# Design review: an antibody Fv against archaeal SRP19

The starting design is an antibody Fv modelled against the archaeal signal recognition particle 19 kDa protein (SRP19), where it sits across a patch of helix, loop and strand. Every rise or fall in binding described here is a computed prediction, as is every structure, and none has been checked by measurement.

Target sequence: MAYDDDTAIVLWPEYFDSGLTRAQGRRLPTALCVKQPSLDMIAKGAILLDLEYRVIEDKSYPSDWPSKRGCVRVEKGKMKKSEILPKIGEILVKNQK

Starting design: VH: QITLKESGPTLVKPTQTLTLTCTVSGFSLTDYGVHWIRQPPGKALEWLGVIWGSGEKDYNAAFMSRLTITKDNSKNQVVLTMNNMDPVDTATYYCARIIRRSYKLVYWGQGTLVTVSS VL: DIQMTQSPSSLSASVGDRVTITCKASQDISSFLAWYQQKPGKAPKLLIYDASSRYTGVPDRFSGSGYGTDFTFTISSLQPEDIATYFCQQYLSTPWTFGQGTKLEIK

Predicted starting complex, target first:
Amino acid sequence: MAYDDDTAIVLWPEYFDSGLTRAQGRRLPTALCVKQPSLDMIAKGAILLDLEYRVIEDKSYPSDWPSKRGCVRVEKGKMKKSEILPKIGEILVKNQK
Amino acid sequence: QITLKESGPTLVKPTQTLTLTCTVSGFSLTDYGVHWIRQPPGKALEWLGVIWGSGEKDYNAAFMSRLTITKDNSKNQVVLTMNNMDPVDTATYYCARIIRRSYKLVYWGQGTLVTVSS
Amino acid sequence: DIQMTQSPSSLSASVGDRVTITCKASQDISSFLAWYQQKPGKAPKLLIYDASSRYTGVPDRFSGSGYGTDFTFTISSLQPEDIATYFCQQYLSTPWTFGQGTKLEIK
């Protein structure tokens, strides 16, 4: 399999938002989601996973385009996207107090 | 052991192009981004930009019209190129890398002073 | 860009004194703030990250606090080896930005 050059992935707040349906962008079970996740919460999750990140403000997830909630791009390194999303969700849930 | 070391000219004339090389050891450039940061004498540090493990780049907008960062993963080298140097660009130039998740950025090169003078 | 405003720009204190330095961000950076010590001719050394966490090997007399936009760095009992310039830095978003520094001298 040829590697694509996509070693960075985009983490949208909608992925982790317990107030959204999956059609609206949620990508995890609600148990791994929080209310109104922010870019700084997601970036902190990336730091705890030893992932390099950058915050991109004023971009919109396609199915939620009026929101302009931004996103966090991470360098996934050796982790797969399917590993990163649940682990970020776990960190967000632990830190939502 | 993780090290970064800056090398290149210490004197550059106005309008010339500065080229600095950061040689790294102890980690792979495909795994970590390398940042360039400078410090004018007696002034605050200024972040210039980063080249990520993926090869993507981010530049400080204040410098992006004349700044290029490239790398050669197999040579463990990251290269800073800055065009049209001016005396206000006189500074110590550092390359730096982040540390593990519980600890933030702390691997810095020793720095190299670049003087821009007629 | 997020600007970091640090005060004071210089400070003179006696051994044993409590020293306080402040840093203000132009927008909310949560806890994405670090404090560095820099001695002449040397690269900065990380002291505090995540606003209040001490880096490994950093003595207990160094501490940090704050959240959002207003941050404080404290040396509880100043020692002779603490002569240095101290900087805050935000790392929430690029460009990463630094305070102007506080030059600390001992009377």

Residues are numbered sequentially along each chain, without an antibody numbering scheme.

The light chain covers the helical part of the site. Light Phe32 lies against target Asp40, Ala43, Lys44 and Ile47 and also reaches Tyr53 on a strand. Light Ser30 and Leu92 meet target Asp40, while target Lys44 takes a hydrogen bond from light Ser31 and a salt bridge from light Asp50. Light Tyr91 makes a backbone hydrogen bond with target Tyr53.

The heavy chain covers a highly charged area. Heavy Trp52 rests on target Glu52, Arg54 and Glu75. Heavy Gly33 and Ile98 also contact target Glu52, and heavy Ser54 hydrogen-bonds to target Glu75. Heavy Glu56 forms salt bridges with target Arg54 and Arg73, and heavy Asp58 pairs with the same Arg54.

Each mutant is compared with the parent sequence, meaning the best design up to that point.

## 1. Heavy W52Y + heavy R100K + light S93K

This mutant is predicted to be beneficial, and it becomes the parent sequence. Light Ser93, in CDR-L3, contacts target Val55; lysine keeps that contact and reaches target Glu57 to form a salt bridge. In CDR-H2, heavy Tyr52 covers the same target residues as the larger tryptophan. In CDR-H3, heavy Lys100 settles against target Asp50, which arginine only grazes. The salt bridge between heavy Asp58 and target Arg54 is lost.

The new charge pair is a plausible source of the gain, but the three substitutions arrive together and none can take the credit alone.

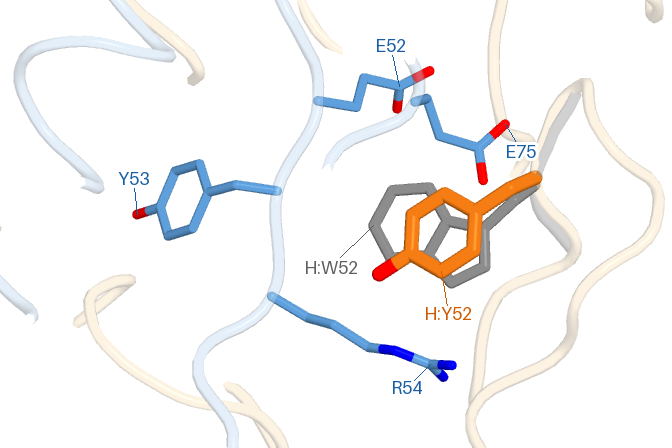
Heavy W52Y is shown with the old side chain in gray, the new one in orange, and target Glu52, Tyr53, Arg54 and Glu75 in blue. Dashes in these pictures mark polar contacts in a single prediction; the discussion ignores those that don't recur across predictions.

## 2. Heavy K100R + heavy R101H + light K93R

Computed binding goes down, and the parent sequence stays. The arginines largely reproduce what the lysines do: heavy Arg100 lies on target Asp50, and light Arg93 keeps the contact with target Val55 and the salt bridge to Glu57. Heavy His101, however, loses the backbone hydrogen bond that Arg101 makes with target Asp50 and only brushes Ile47, Leu48 and Asp50.

Elsewhere, heavy Asp58 regains its salt bridge and heavy Glu56 moves against target Arg73, without rescuing the mutant. Heavy position 101 shows the clearest local loss, though the bulkier arginines could also carry a cost.

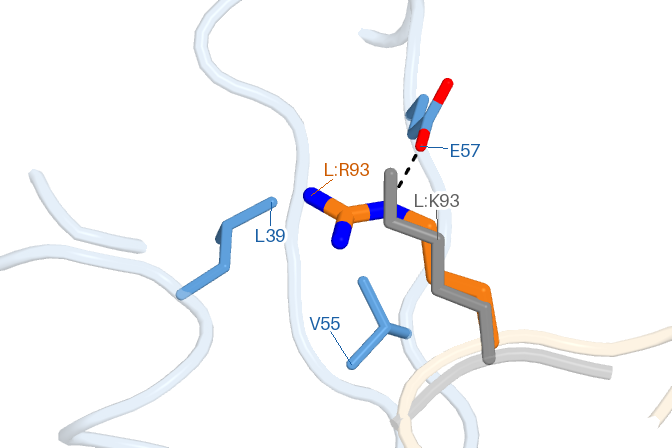
Light K93R is shown beside target Leu39, Val55 and Glu57.

## 3. Light L92V

This single substitution is predicted to be strongly deleterious and is not kept. In the parent sequence, light Leu92 of CDR-L3 rests against target Asp40 on the helix. The mutant cannot be placed reliably on the target, so there are no new contacts to read. Valine is shorter and branches closer to the backbone, which may leave a gap or disturb the loop that also carries light Tyr91 and Lys93. Hydrophobic character alone appears insufficient here.

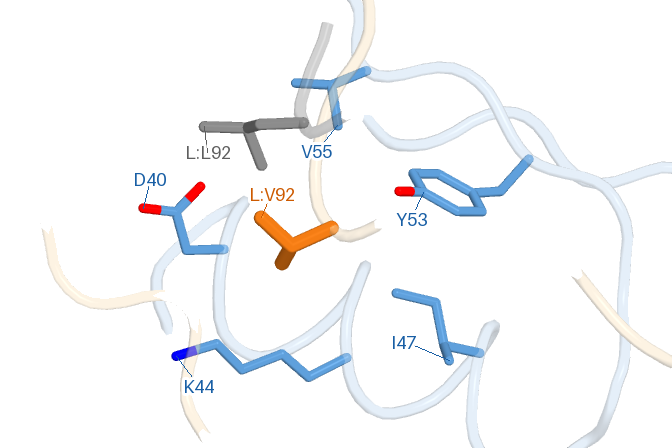
Light L92V is shown with target Asp40, Lys44, Ile47, Tyr53 and Val55.

## 4. Heavy S102I

Computed binding goes up, and the substitution joins the parent sequence. Heavy Ser102, in CDR-H3, has no consistent target contact, and isoleucine only just reaches target Ile47. More happens elsewhere: heavy Lys100 now also lies against target Glu52, heavy Glu56 packs against target Arg73, and heavy Asp58 recovers its salt bridge with target Arg54.

The gain belongs to this substitution, since it is made alone. With so little direct contact, the branched side chain may work by changing how the loop, and with it the heavy chain, is seated.

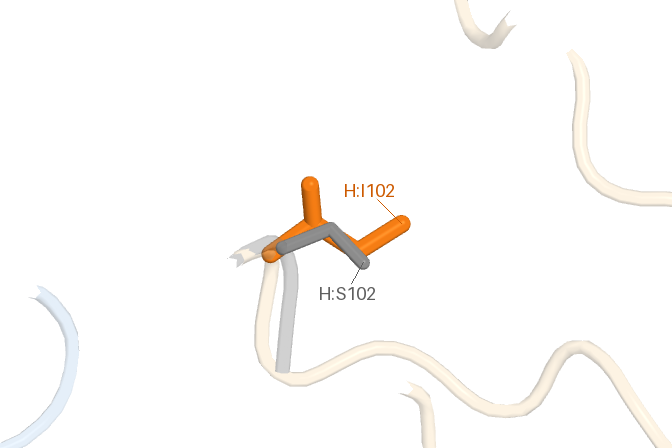
Heavy S102I is shown with no target residue near enough to be drawn.

## 5. Heavy D31Q + heavy Y52L + heavy E56A

Computed binding falls sharply, leaving the parent sequence in place. Heavy Leu52 still touches target Glu75 but gives up the tyrosine's contact with Glu52. Heavy Ala56 touches target Tyr3 in place of glutamate's salt bridges to Arg54 and Arg73. Heavy position 31, in CDR-H1, skims target Glu52 with either side chain.

Removing heavy Glu56 does relieve a close approach to the like-charged target Glu75. Any such relief is probably outweighed by the lost charge pairs and aromatic surface. The backbone hydrogen bond between heavy Arg101 and target Asp50 also disappears.

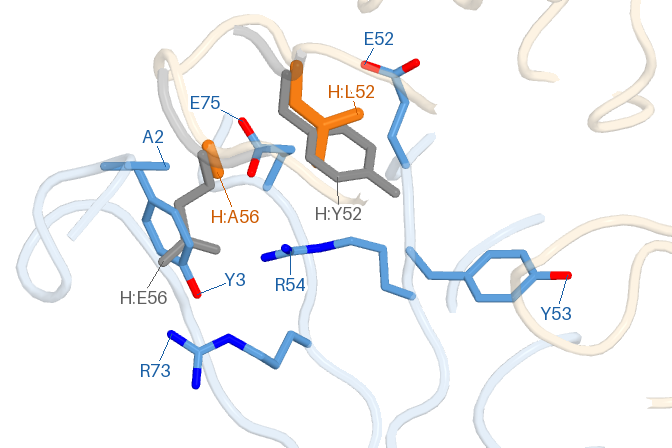
Heavy E56A and Y52L are shown among target Ala2, Tyr3, Glu52, Tyr53, Arg54, Arg73 and Glu75.

## 6. Heavy R101I + light S31D

The pair is predicted to be strongly deleterious, and neither substitution is retained. In the parent sequence, heavy Arg101 makes a backbone hydrogen bond and a salt bridge with target Asp50, whereas isoleucine has only glancing contact with target Ile47 and Asp50. In CDR-L1, light Asp31 replaces serine's hydrogen bond to target Lys44 with a salt bridge.

That exchange looks attractive, but light Asp50 already pairs with the same lysine, so another carboxylate may crowd negative charge and be costly to strip of water. This mutant cannot separate that possibility from the losses in CDR-H3.

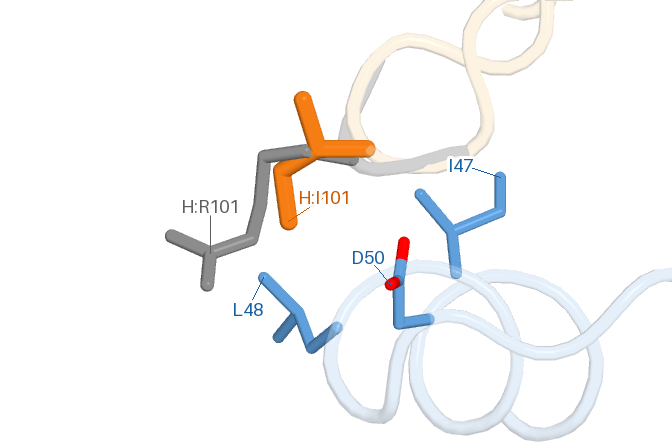
Heavy R101I is shown near target Ile47, Leu48 and Asp50.

## 7. Heavy K100F

Computed binding drops steeply, so the parent sequence keeps its lysine. Heavy Lys100 lies along Asp50 and Glu52 in an acidic loop of the target, and with phenylalanine no dependable bound arrangement emerges. A flexible, positively charged side chain suits such a surface. A rigid nonpolar ring probably fits poorly and would cover the carboxylates without offering them a polar partner.

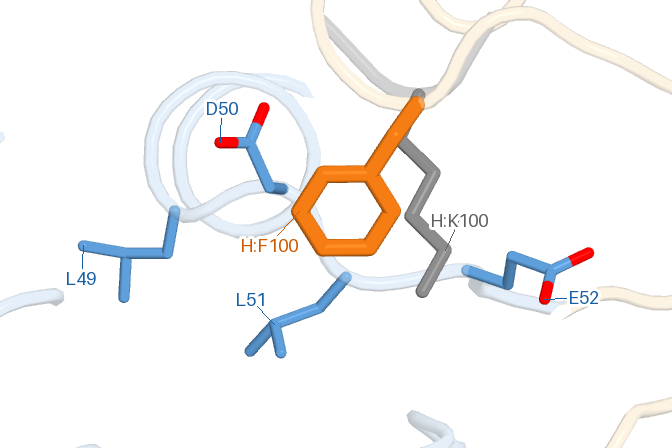
Heavy K100F is laid onto the pose of the parent sequence, beside target Leu49, Asp50, Leu51 and Glu52.

## 8. Heavy Y52N + heavy I102V + light Y91I

This combination is predicted to be highly deleterious and is set aside. Heavy Asn52, like leucine before it, keeps target Glu75 but loses Glu52. Heavy Val102 lacks isoleucine's faint touch on target Ile47. Light Ile91 preserves the backbone hydrogen bond with target Tyr53, which needs no particular side chain.

The losses spread further: light Asp50 no longer pairs with target Lys44, heavy Glu56 stops packing against target Arg73, and heavy Arg101 loses its backbone hydrogen bond. Shrinking three side chains at once may unsettle both chains, though their separate effects are unresolved.

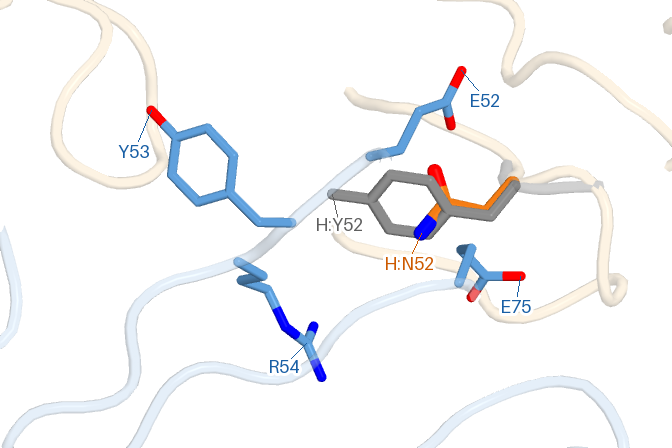
Heavy Y52N is shown with target Glu52, Tyr53, Arg54 and Glu75.

## 9. Heavy Y52R + heavy I98T + light S31G

Computed binding goes down by a wide margin, and the parent sequence is unchanged. All three substitutions alter contacting residues: heavy Tyr52 rests on target Glu52 and Glu75, heavy Ile98 on target Glu52, and light Ser31 hydrogen-bonds to target Lys44.

The mutant's position on the target is too uncertain to interpret. Arginine might seem suited to the glutamates, but target Arg54 is also nearby. Threonine offers less nonpolar surface than isoleucine, and glycine has no hydroxyl, so any of the three could contribute.

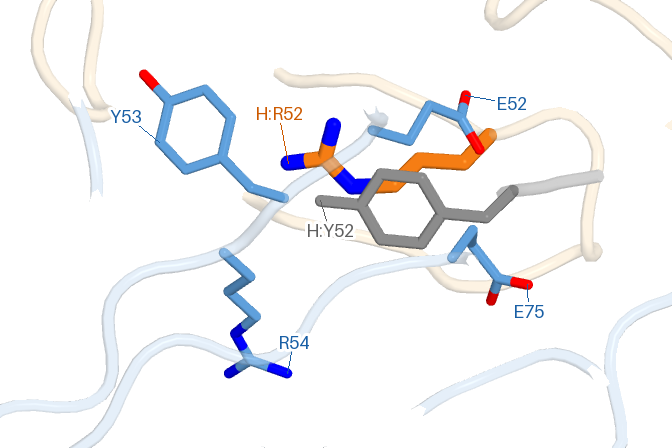
Heavy Y52R is shown beside target Glu52, Tyr53, Arg54 and Glu75.

## 10. Heavy I102M + light F32W

The prediction is strongly deleterious, and the mutant is dropped. In the parent sequence, light Phe32 nestles among target Asp40, Ala43, Lys44 and Tyr53, while heavy Ile102 has only marginal contact with target Ile47. The mutant yields no trustworthy complex. Tryptophan may be too large for the space against the helix, although methionine could also undo whatever isoleucine does for CDR-H3.

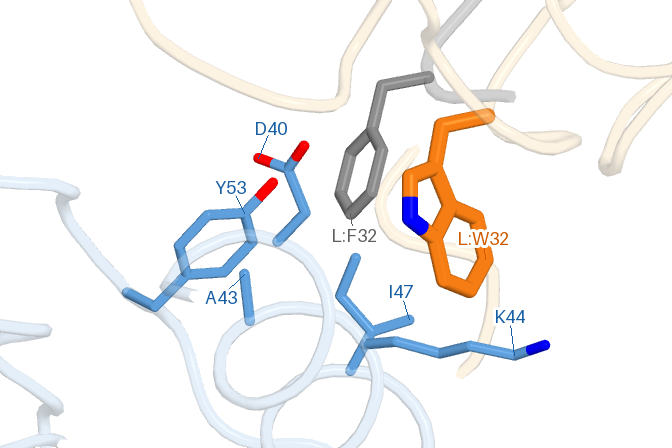
Light F32W is shown with target Asp40, Ala43, Lys44, Ile47 and Tyr53.

## 11. Heavy K100H + heavy Y103S + light S31D

Computed binding goes down, so the parent sequence stands. Heavy Tyr103, in CDR-H3, spans target Ile47, Glu52 and Tyr53 and hydrogen-bonds to the Tyr53 backbone. Serine retains only the contact with Ile47.

The other changes add interactions. Heavy His100 stays on target Asp50 and Glu52 and gains a hydrogen bond to the latter, light Asp31 again pairs with target Lys44, and heavy Glu56 picks up target Ala8. Losing the tyrosine is the most visible cost, but the altered charges at the other two positions may matter as well.

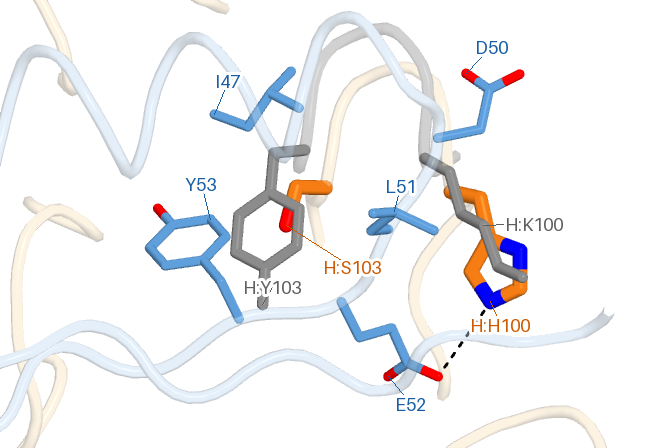
Heavy Y103S and K100H are shown with target Ile47, Asp50, Leu51, Glu52 and Tyr53.

## 12. Light K93D

This charge reversal is predicted to be strongly deleterious and is not carried forward. Light Lys93 lies across target Val55 and forms a salt bridge with Glu57, while the mutant finds no well-defined placement. Aspartate would offer less surface to the valine and put negative charge near the glutamate. Because the substitution is made alone, it supports the inference that this position favors a long, basic side chain.

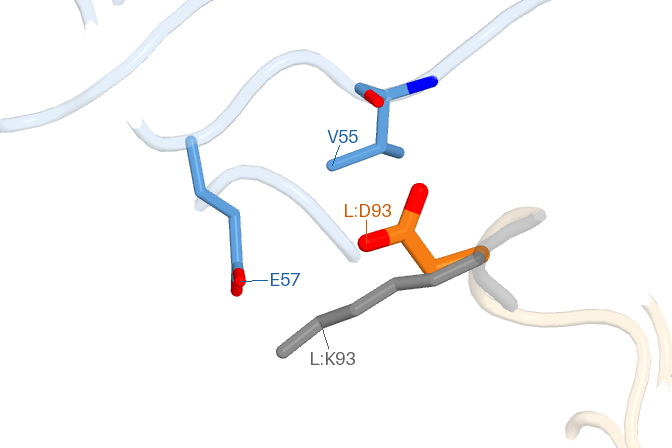
Light K93D is overlaid on the pose of the parent sequence, next to target Val55 and Glu57.

## 13. Heavy I99L + heavy K104S

The pair is predicted to be beneficial, and both substitutions enter the parent sequence. Neither CDR-H3 position makes a lasting target contact before or after. Elsewhere, light Phe32 regains contact with target Ile47, and heavy Arg101 loses its backbone hydrogen bond with target Asp50. These contacts do not readily explain the gain; an effect on loop shape is possible.

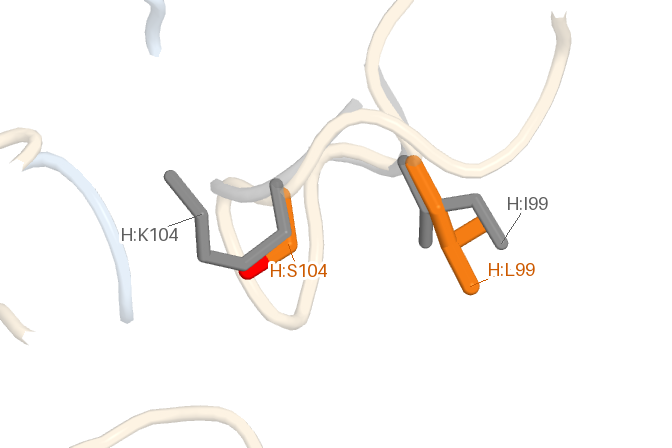
Heavy I99L and K104S are shown with no target residue close enough to appear.

## 14. Heavy Y32K + heavy R101Q

This mutant is predicted to be neutral, and the parent sequence is retained. Heavy position 32, in CDR-H1, only skims target Glu52 as either tyrosine or lysine. Heavy Arg101 by now merely grazes target Ile47 and Asp50, and glutamine does the same. Light Ser30 gains a hydrogen bond to target Asp40, while heavy Lys100 loses its packing against target Glu52. Both substituted positions seem peripheral in this background, though opposing effects could be cancelling.

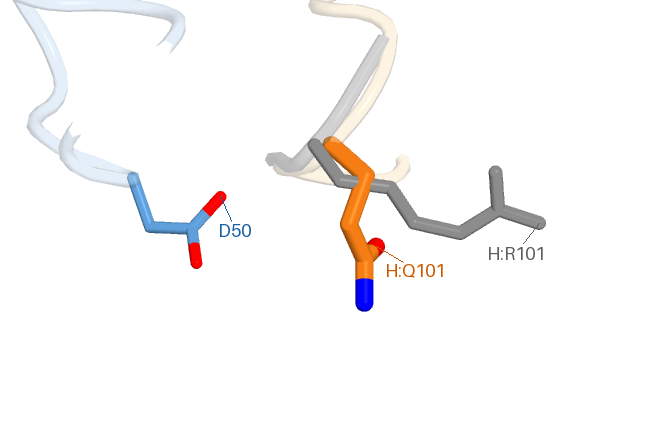
Heavy R101Q is shown near target Asp50.

## 15. Heavy K57R

Computed binding is essentially unchanged, and the parent sequence keeps lysine. This CDR-H2 position lies between heavy Glu56 and Asp58, but hardly reaches target Arg54 with either side chain. Conserving the charge at such a marginal contact probably leaves the interface much as it is.

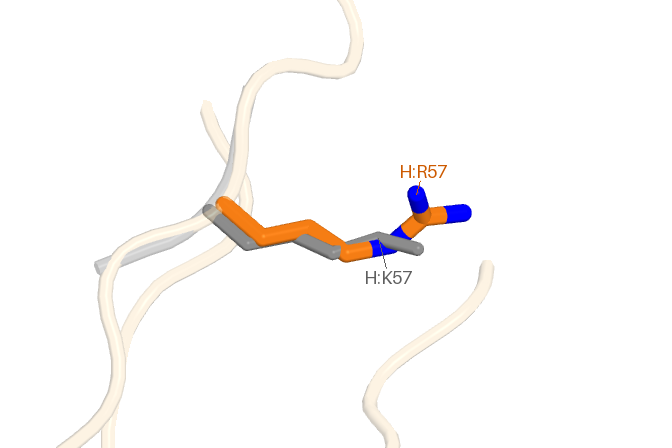
Heavy K57R is shown with no target residue within drawing distance.

## The final design and what the target favors

The best design is mutant 13, whose predicted binding is far better than that of the start. It carries heavy W52Y + I99L + R100K + S102I + K104S and light S93K.

Final design: VH: QITLKESGPTLVKPTQTLTLTCTVSGFSLTDYGVHWIRQPPGKALEWLGVIYGSGEKDYNAAFMSRLTITKDNSKNQVVLTMNNMDPVDTATYYCARILKRIYSLVYWGQGTLVTVSS VL: DIQMTQSPSSLSASVGDRVTITCKASQDISSFLAWYQQKPGKAPKLLIYDASSRYTGVPDRFSGSGYGTDFTFTISSLQPEDIATYFCQQYLKTPWTFGQGTKLEIK

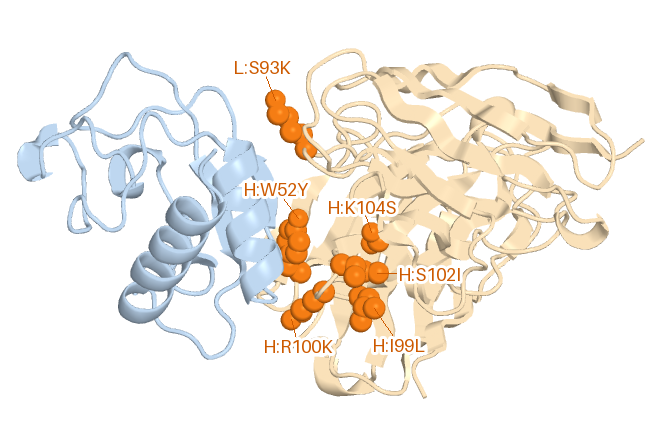
The whole final complex is shown with the target in pale blue, the binder in pale orange, and the side chains that differ from the start as orange spheres.

On the light chain, the predictions favor a close fit to the target helix: phenylalanine at 32, leucine at 92 against target Asp40, and neutral Ser31 alongside Asp50 at target Lys44. Light position 93 does best with a long, basic side chain that crosses target Val55 to reach Glu57, with lysine the best supported.

On the heavy chain, they favor aromatic residues at 52 and 103, which join Gly33 and Ile98 around target Glu52, and lysine at 100 along the acidic loop. Heavy Ser54 supplies a hydroxyl for target Glu75, and acidic residues at heavy 56 and 58 complement target Arg73 and Arg54. Several of these preferences rest on modelled contacts or combined substitutions and are therefore tentative. CDR-H3 positions with little or no contact also count, with heavy Ile102 and the Leu99 and Ser104 pair both favored. Heavy 32, 57 and 101 appear to tolerate some polar replacements in the final background.

The predictions most clearly disfavor valine at light 92, aspartate at light 93 and phenylalanine at heavy 100, each tested alone. With less certainty, they argue against nonaromatic residues at heavy 52 or 103, removing the acid at heavy 56, enlarging the ring at light 32, and placing aspartate at light 31, even though it forms a salt bridge.